# Reshaping a nanobody against a bacterial HPr domain-containing protein

A phenylalanine on an N-terminal strand marks this site on the target, a bacterial HPr domain-containing protein. Around its ring lie further strand residues, an arginine-rich patch, a helix and the C-terminal loop. The binder was a 120-residue nanobody, and each variant was compared with the best design so far, called the reference. All structures and effects on binding here were computed, not measured.

Target sequence: MQQVFVKFDDVDQVRNFVNVVNTVEANFELGSGRRIVDPKSILGVFALDLARPQRLVCDSDDSSMLEKISPFLVREKVG

Starting nanobody: QVKLQQSGGGLVQPGGSLRLSCAASESISYDASVGWYRQAPGNQRELVATIYSPYRTYYADSVKGRFTISRDNAKNTVYLQMNNLEPGDTAVYYCNLVQEEPDGDIEEYWGQGTQVTVSS

In silico complex, binder last:
Amino acid sequence: MQQVFVKFDDVDQVRNFVNVVNTVEANFELGSGRRIVDPKSILGVFALDLARPQRLVCDSDDSSMLEKISPFLVREKVG
Amino acid sequence: QVKLQQSGGGLVQPGGSLRLSCAASESISYDASVGWYRQAPGNQRELVATIYSPYRTYYADSVKGRFTISRDNAKNTVYLQMNNLEPGDTAVYYCNLVQEEPDGDIEEYWGQGTQVTVSS
């Protein structure tokens, strides 16, 4: 089980993120609290408040997952 | 509101070592992500190292084997040990904390930045 925080600056990053997640054979959850979606569905991802970072949970222990997700990690201050 | 206070940067010769510190004003959640980013002039901020999930680490290829990220929960402090420094490591280094707050919101916090200069 791995978890990270991701953030998207625009629609292209969301599309790229969904594509990357779909290449990984694992179960994912994106979001927190009552708003948890399947990030393999682009419509699911757009149901979240994307102005803010989101928790990504992956049920795999494979370290290659983070390499694929690293472009989407929180890396600049919002604002 | 968590505040991050950085220290430990400076000027060093190639091959030298520095340790950066980042002290949080409040306890860091055990499942928070903590990390170090750097930005050289004219470049975008890039990930250097992160601790994610309770015990997992990730390093950028350019620093693997030379840098070590660590976390001391008792001191609410994150460290970056930088060994065998190269001129290409010259940048402003920023520590970062991302965590879920009690109200359910995920918040990101950044330190003020610490200059590291590696010059011959």
């Amino acid at each position: 089980m791995q978890q990270v925080f991701v953030k998207f600056d625009d629609v292209d990053q969301v599309r790229n993120f969904v594509n990357v997640v779909n290449t990984v054979e694992a179960n994912f959850e994106l979001g927190s609290g009552r708003r948890i979606v399947d990030p393999k569905s682009i419509l699911g991802v757009f149901a979240l408040d994307l102005a803010r970072p989101q928790r990504l949970v992956c049920d795999s222990d494979d370290s290659s997952m983070l390499e694929k997700i690293s472009p989407f990690l929180v890396r600049e201050k919002v604002g | 509101q968590v505040k991050l206070q950085q220290s430990g940067g400076g000027l060093v010769q190639p091959g030298g070592s520095l340790r950066l510190s980042c002290a949080a004003s409040e306890s860091i959640s055990y499942d928070a992500s903590v990390g170090w980013y750097r930005q050289a002039p004219g470049n975008q901020r890039e990930l250097v190292a992160t601790i994610y999930s309770p015990y997992r680490t990730y390093y950028a290829d350019s620093v693997k084997g030379r840098f070590t990220i660590s976390r001391d929960n008792a001191k609410n402090t994150v460290y970056l040990q930088m060994n065998n420094l190269e001129p290409g490591d010259t940048a402003v280094y920023y520590c970062n904390l991302v965590q879920e707050e009690p109200d359910g919101d995920i918040e990101e916090y950044w330190g003020q930045g610490t200059q590291v200069t590696v010059s011959s």

Residues are numbered sequentially along each chain, not by an antibody scheme. Every swap is in the nanobody.

## 1. S33T and E100D

Ser33 in CDR1 rested against the target's Phe5, and Glu100 in CDR3 formed a salt bridge with target Arg55. Swapping both was expected to hurt binding, so the starting design remained the reference.

Thr33 and Asp100 kept those contacts, while the nanobody's Glu108 slipped off target Val78. Threonine's branch may sit awkwardly beside the ring, but neither swap was tested alone.

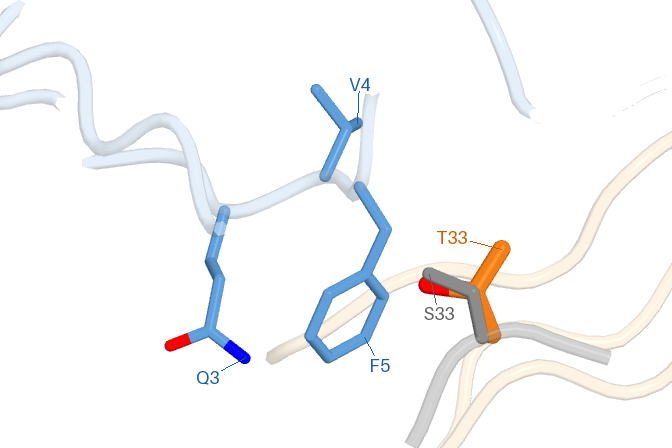
S33T beside target Gln3, Val4 and Phe5, with the old side chain gray, the new one orange and target residues blue. Here and below, any dashes link polar atoms that lie close in one sampled model; the description keeps to bonds found in a majority of the models.

## 2. S33T, E100D and E107D

The same pair was joined by a swap at CDR3's Glu107, which had no steady partner. This variant was also expected to hurt.

Asp107 only grazed target Arg52. Framework Arg45 gained a salt bridge to target Glu76, but Glu108 and Trp110 lost their packing on target Val78 and Lys77, respectively. A looser hold on the C-terminal loop may have outweighed the new charge pair.

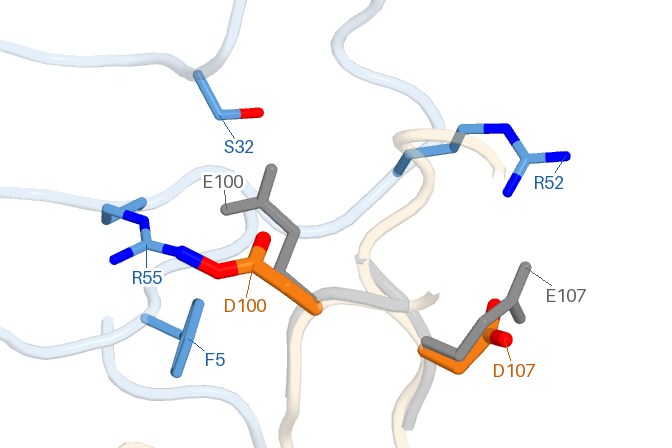
E100D and E107D with target Phe5, Arg52 and Arg55.

## 3. P54G and E108D

Pro54 in CDR2 made no lasting contact. Glu108 in CDR3 paired with target Lys7 and lay against target Val74 and Val78. Together the swaps were expected to help, and both were carried forward in a new reference.

Asp108 gave up Lys7, kept both valines and hydrogen-bonded to the backbone of Val78, so the shorter acid may fit this loop better. Gly54 had no steady partner, but its flexibility could have mattered: the hydrogen bonds from nanobody Asp31 and Ser53 to target Gln3 rearranged, and Tyr52 stopped packing on target Gln2.

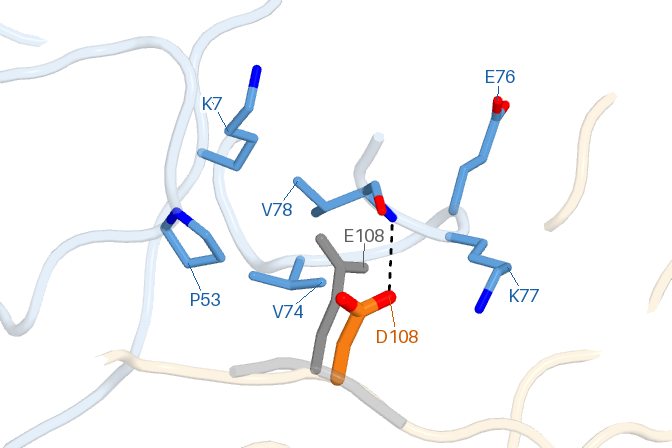
E108D with target Lys7, Val74, Lys77 and Val78.

## 4. Y55P and R56H

In CDR2, Tyr55 had no regular partner, whereas Arg56 bonded to the backbone of target Met1, leaned on target Gln2 and formed a salt bridge with target Asp61. The variant was expected to make little difference, and the reference stood.

Pro55 stayed out of contact, His56 kept only Gln2, and the nanobody's Tyr52 regained its packing on that residue. The salt bridge therefore looked dispensable here, perhaps because charge pairs near solvent often contribute little.

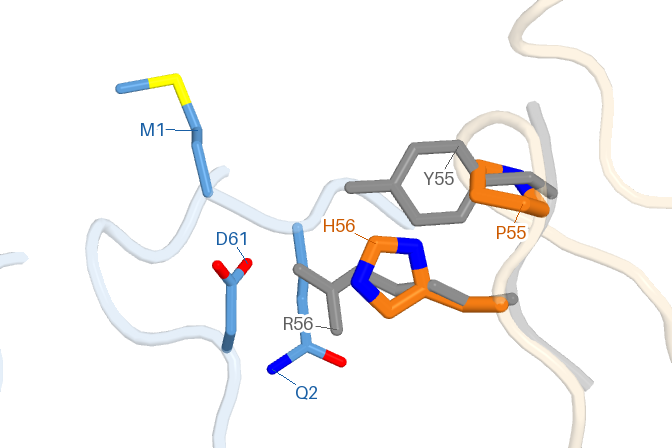
R56H and Y55P with target Met1, Gln2 and Asp61.

## 5. D31Y and D108F

Two acids became aromatics. Asp31 in CDR1 had hydrogen-bonded to target Gln3 and paired with target Arg55, while Asp108 had held target Val74 and Val78. The change was expected to hurt badly.

No reliable binding arrangement emerged, leaving no new contacts to inspect. Either ring could have crowded a spot suited to a small polar group.

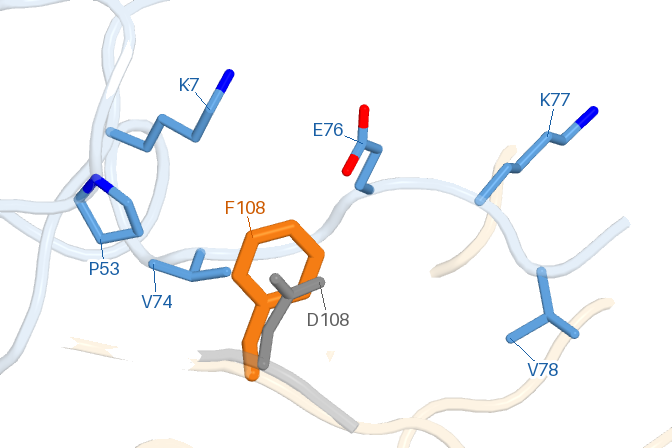
D108F with target Lys7, Val74, Lys77 and Val78.

## 6. S33A, Y58L and I106V

Ser33 touched target Phe5, and CDR2's Tyr58 covered Leu66 and Glu67 on the target helix. Ile106 in CDR3 nestled among target Phe5, Pro53, Gln54 and Arg55. Trimming all three was expected to hurt severely.

Ala33 still met Phe5, but Leu58 lost Glu67, and Val106 lost Gln54 and Arg55. Reduced packing probably outweighed any relief from the nanobody's Asp61 moving away from the like-charged target Glu67.

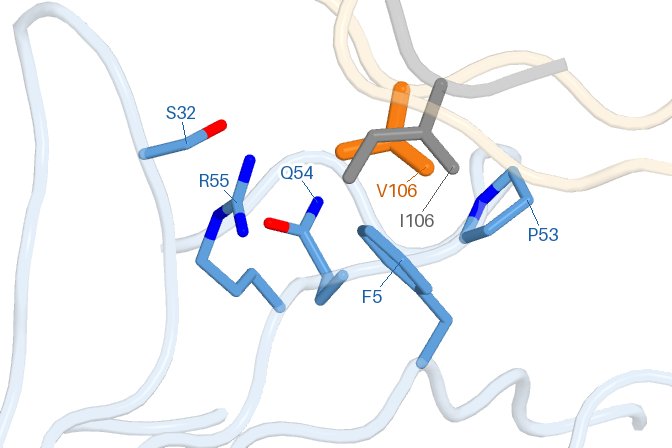
I106V with target Phe5, Pro53, Gln54 and Arg55.

## 7. S33T, Y52N and Y58L

Alongside the swap at Ser33, next to target Phe5, this variant replaced two CDR2 tyrosines. Tyr52 had packed on target Val4 and Leu66, and Tyr58 on target Leu66 and Glu67. The combination was expected to hurt greatly.

The complex could not be modelled with confidence. Removing both rings plausibly left the hydrophobic patch around Leu66 poorly covered.

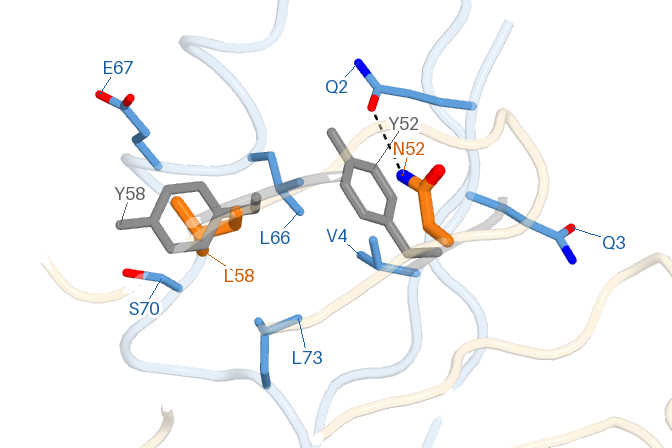
Y52N and Y58L with target Val4, Leu66 and Glu67.

## 8. D31T, R56I and Y58K

Asp31 had engaged target Gln3 and Arg55, Arg56 had reached target Met1, Gln2 and Asp61, and Tyr58 had lain on the target helix. Replacing them was expected to do major harm.

The nanobody found no convincing placement. Lysine might seem a match for target Glu67, but it lacks a flat face to lay on neighbouring Leu66. The two discarded salt bridges could also have contributed.

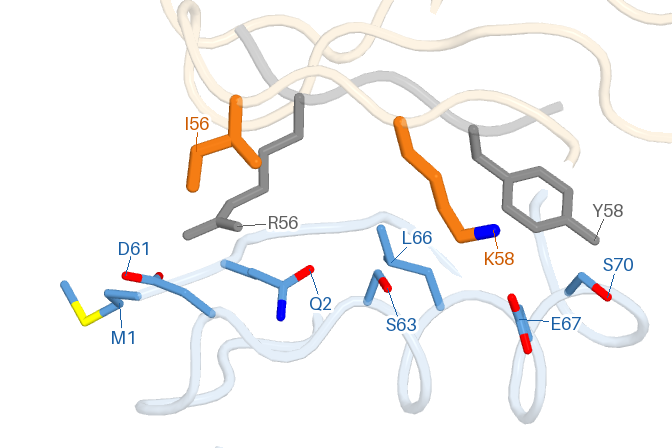
R56I and Y58K with target Gln2, Asp61, Leu66 and Glu67.

## 9. R56Y, D105T and D108H

This variant altered Arg56, the partner of target Asp61, and two CDR3 acids: Asp105, paired with target Arg52, and Asp108, set against target Val74 and Val78. It was expected to hurt heavily.

The nanobody docked differently. Tyr56 moved to target Arg34 and Ile36, Thr105 brushed target Lys77, and His108 bonded to target Glu76 and the backbone of Lys77 and Gly79. Removing three charges may have undermined the original orientation, and fresh contacts did not amount to a better interface.

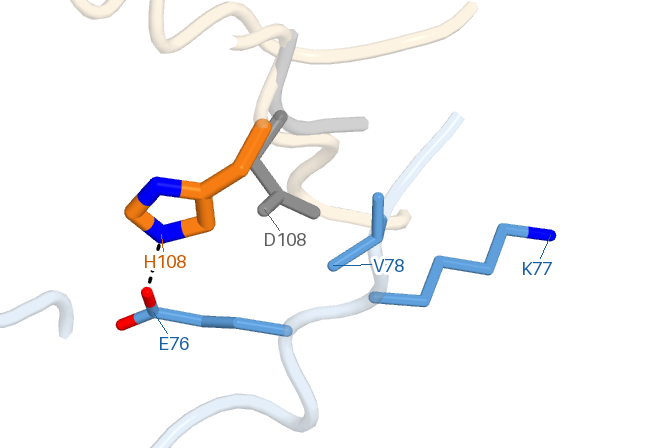
D108H with target Glu76, Lys77 and Val78, the old binder laid onto the new pose.

## 10. S33D, Q99I and I106W

All three positions bordered target Phe5: Ser33 packed on it, CDR3's Gln99 skimmed it, and Ile106 sat between it and target residues 53 to 55. The swaps were expected to hurt a great deal.

No dependable pose resulted. Tryptophan may be too large for the isoleucine's niche, and a charge at 33 may be unwelcome against an aromatic face.

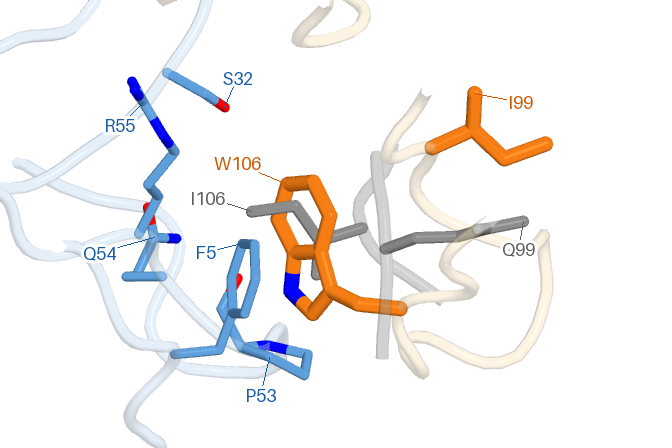
I106W and Q99I with target Phe5, Pro53, Gln54 and Arg55.

## 11. Y52F and R56Y

Tyr52 lay on target Val4 and Leu66, and Arg56 spanned target Met1, Gln2 and Asp61. This pair of swaps was expected to hurt, and the reference was kept.

Phe52 retained its packing and added Gln2. Tyr56 reached the same partners as arginine, with a hydrogen bond to Asp61 replacing the salt bridge, while the nanobody's Ser53 stopped packing on target Gln3. These contacts do not clearly explain the decline, especially as variant 4 had tolerated losing that bridge.

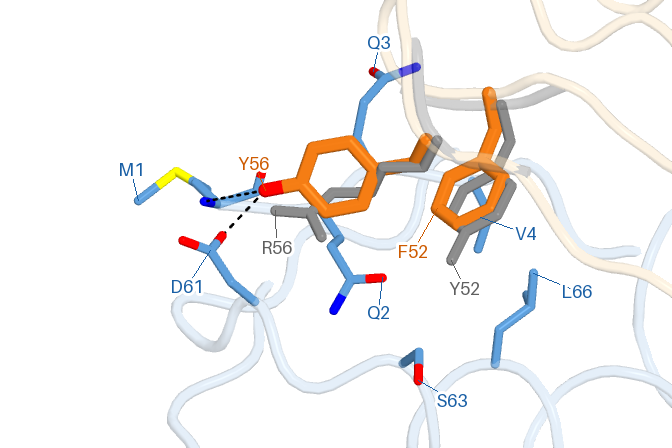
R56Y and Y52F with target Gln2, Val4, Asp61 and Leu66.

## 12. R56G and I106H

Here Arg56 lost the side chain that reached target Gln2 and Asp61, and Ile106, beside target Phe5 and Pro53, became a polar ring. The pair was expected to hurt sharply.

The prediction settled on no trustworthy complex. Histidine probably fills a greasy niche poorly, although glycine could also have loosened CDR2.

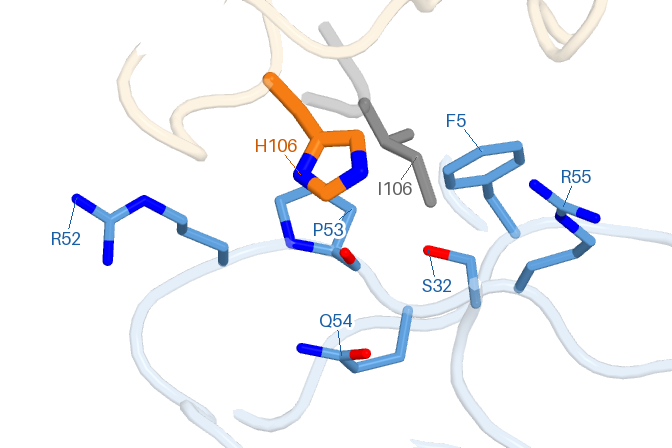
I106H with target Phe5, Pro53, Gln54 and Arg55.

## 13. S53N, Y58K and D105Q

Ser53 in CDR2 hydrogen-bonded to the backbone of target Gln3, Tyr58 rested on target Leu66 and Glu67, and Asp105 paired with target Arg52. Changing all three was expected to hurt markedly.

The binding mode became uncertain. As in variant 8, lysine replaced the ring at 58, but a disturbed backbone bond or the missing acid could equally be responsible.

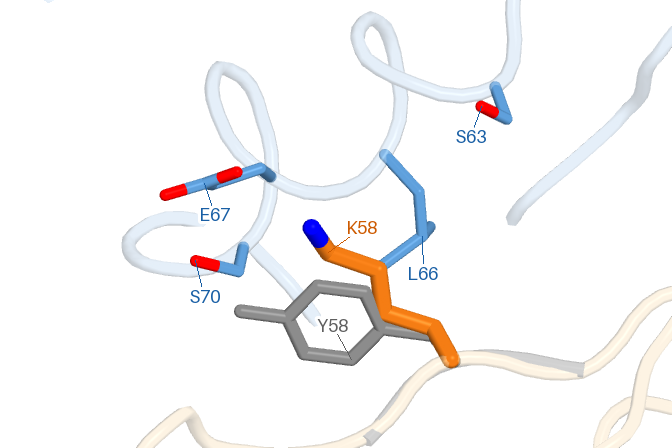
Y58K with target Leu66, Glu67 and Ser70, the variant laid onto the earlier design's pose.

## 14. Y52N, R56H and D108Q

These swaps affected Tyr52 on target Val4 and Leu66, Arg56 near the target's N-terminus, and Asp108 on its C-terminal loop. They were expected to hurt badly.

No credible docking was found. Because His56 had been tolerated in variant 4, suspicion falls more on the lost ring at 52 or the longer, neutral side chain at 108.

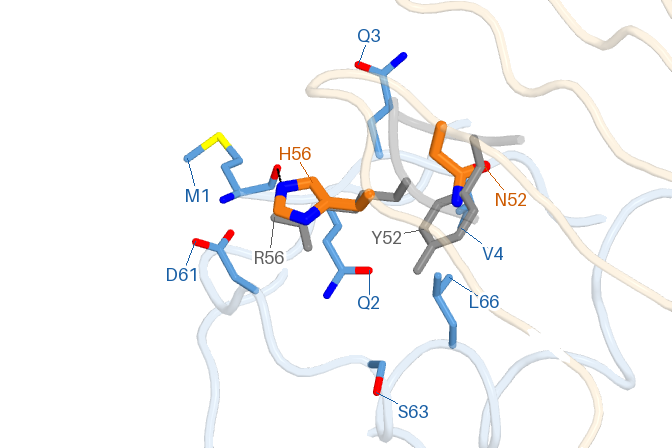
R56H and Y52N with target Gln2, Val4, Asp61 and Leu66.

## 15. Y58F and D108F

Phenylalanine replaced both Tyr58, on the target helix, and Asp108, which bonded to the backbone of target Val78. The variant was expected to do severe harm.

Its placement remained unresolved. Y58F removes only a hydroxyl, so D108F, shared with variant 5, is the likelier cause: a ring cannot reproduce aspartate's side-chain hydrogen bonding, even beside valines.

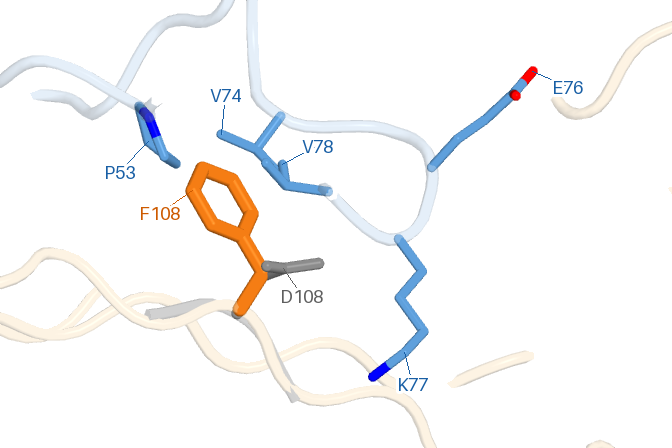
D108F with target Val74, Lys77 and Val78, the variant laid onto the earlier design's pose.

## 16. D31Y and I106Y

Asp31 and Ile106 both touched target Arg55, the first through charge and the second through packing. Tyrosine at both was expected to hurt greatly.

Again there was no firm pose. Two bulky rings may have overcrowded this part of the target's sheet.

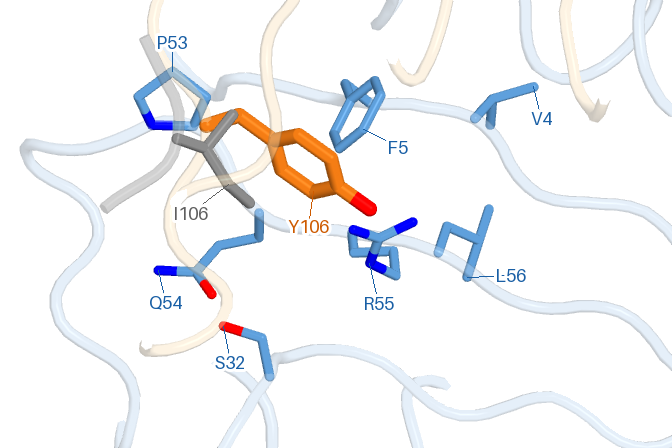
I106Y with target Phe5, Pro53 and Arg55, the variant laid onto the earlier design's pose.

## 17. S53K, Q99L and I106L

Ser53 sat against target Gln3, Gln99 lay at the edge of target Phe5, and Ile106 packed on that ring and its neighbours. This set was expected to hurt heavily.

The model offered no assured arrangement. Leucine matches isoleucine in size but branches differently, so shape may matter at 106. A long lysine in the serine's place is an equally plausible cause.

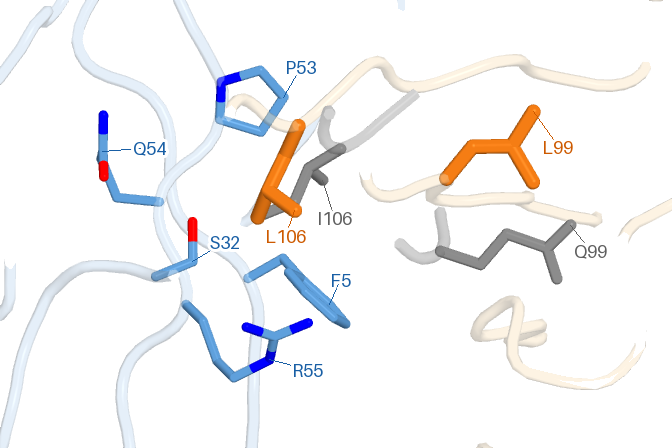
I106L and Q99L with target Phe5, Pro53, Gln54 and Arg55.

## 18. S33N, E100D and E107D

Ser33 packed on target Phe5, Glu100 paired with target Arg55, and Glu107 lacked a steady partner. The swaps were expected to help, and all three entered the new reference.

Asn33 packed on target Val4 and Phe5 and hydrogen-bonded to the Phe5 backbone. Asp100 kept its salt bridge and also touched Phe5, while Asp107 paired with target Arg52. Nanobody Asn96 and Asp108 gained hydrogen bonds to target Val74 and Lys77, respectively, though Ser53 lost its packing on target Gln3.

Asparagine's amide probably suits the strand's backbone. Still, variant 2, which shared both acid swaps, differed at 54 and 108 as well as 33, so Asn33 cannot take sole credit.

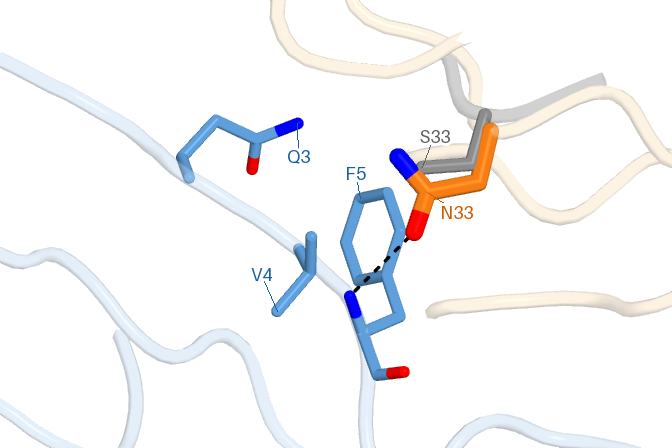
S33N with target Gln3, Val4 and Phe5.

## What this target wants

Variant 18 was the best overall, carrying S33N, P54G, E100D, E107D and E108D. It was expected to bind far better than the start, with moderate confidence in the modelled interface.

Final nanobody: QVKLQQSGGGLVQPGGSLRLSCAASESISYDANVGWYRQAPGNQRELVATIYSGYRTYYADSVKGRFTISRDNAKNTVYLQMNNLEPGDTAVYYCNLVQDEPDGDIDDYWGQGTQVTVSS

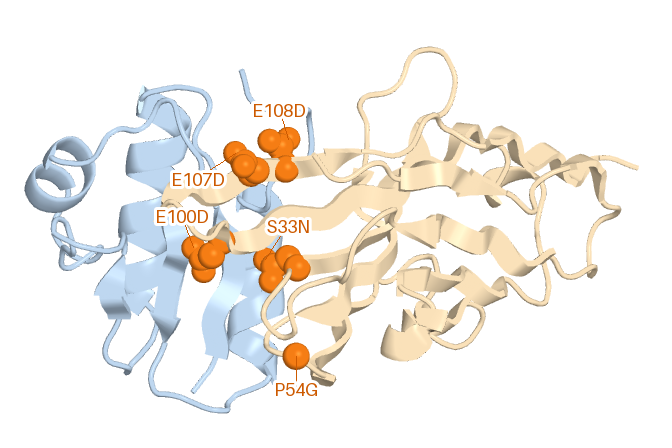
The final complex, with the target pale blue, the nanobody pale orange and side chains that differ from the start as orange spheres.

The predictions favor a close fit around target Phe5, supplied by nanobody Asn33, Val98, Asp100 and Ile106, with small polar residues at 31 and 53 bonding to target Gln3. They favor tyrosines at 52 and 58 over target Val4 and the Leu66 helix. Short acids at 100, 107 and 108 suit target Arg55, Arg52 and Lys77, respectively, while nanobody Tyr37, Asn96, Asp108 and Trp110 hold the C-terminal loop.

Since swaps always came in groups, the cautions are inferences. The predictions argue against rings at 31 and 108, removing the rings at 52 or 58, and replacing Ile106 with anything tried here, whether larger or smaller. Overall, they favor compact side chains that reach the target's backbone and basic residues while preserving its hydrophobic contacts.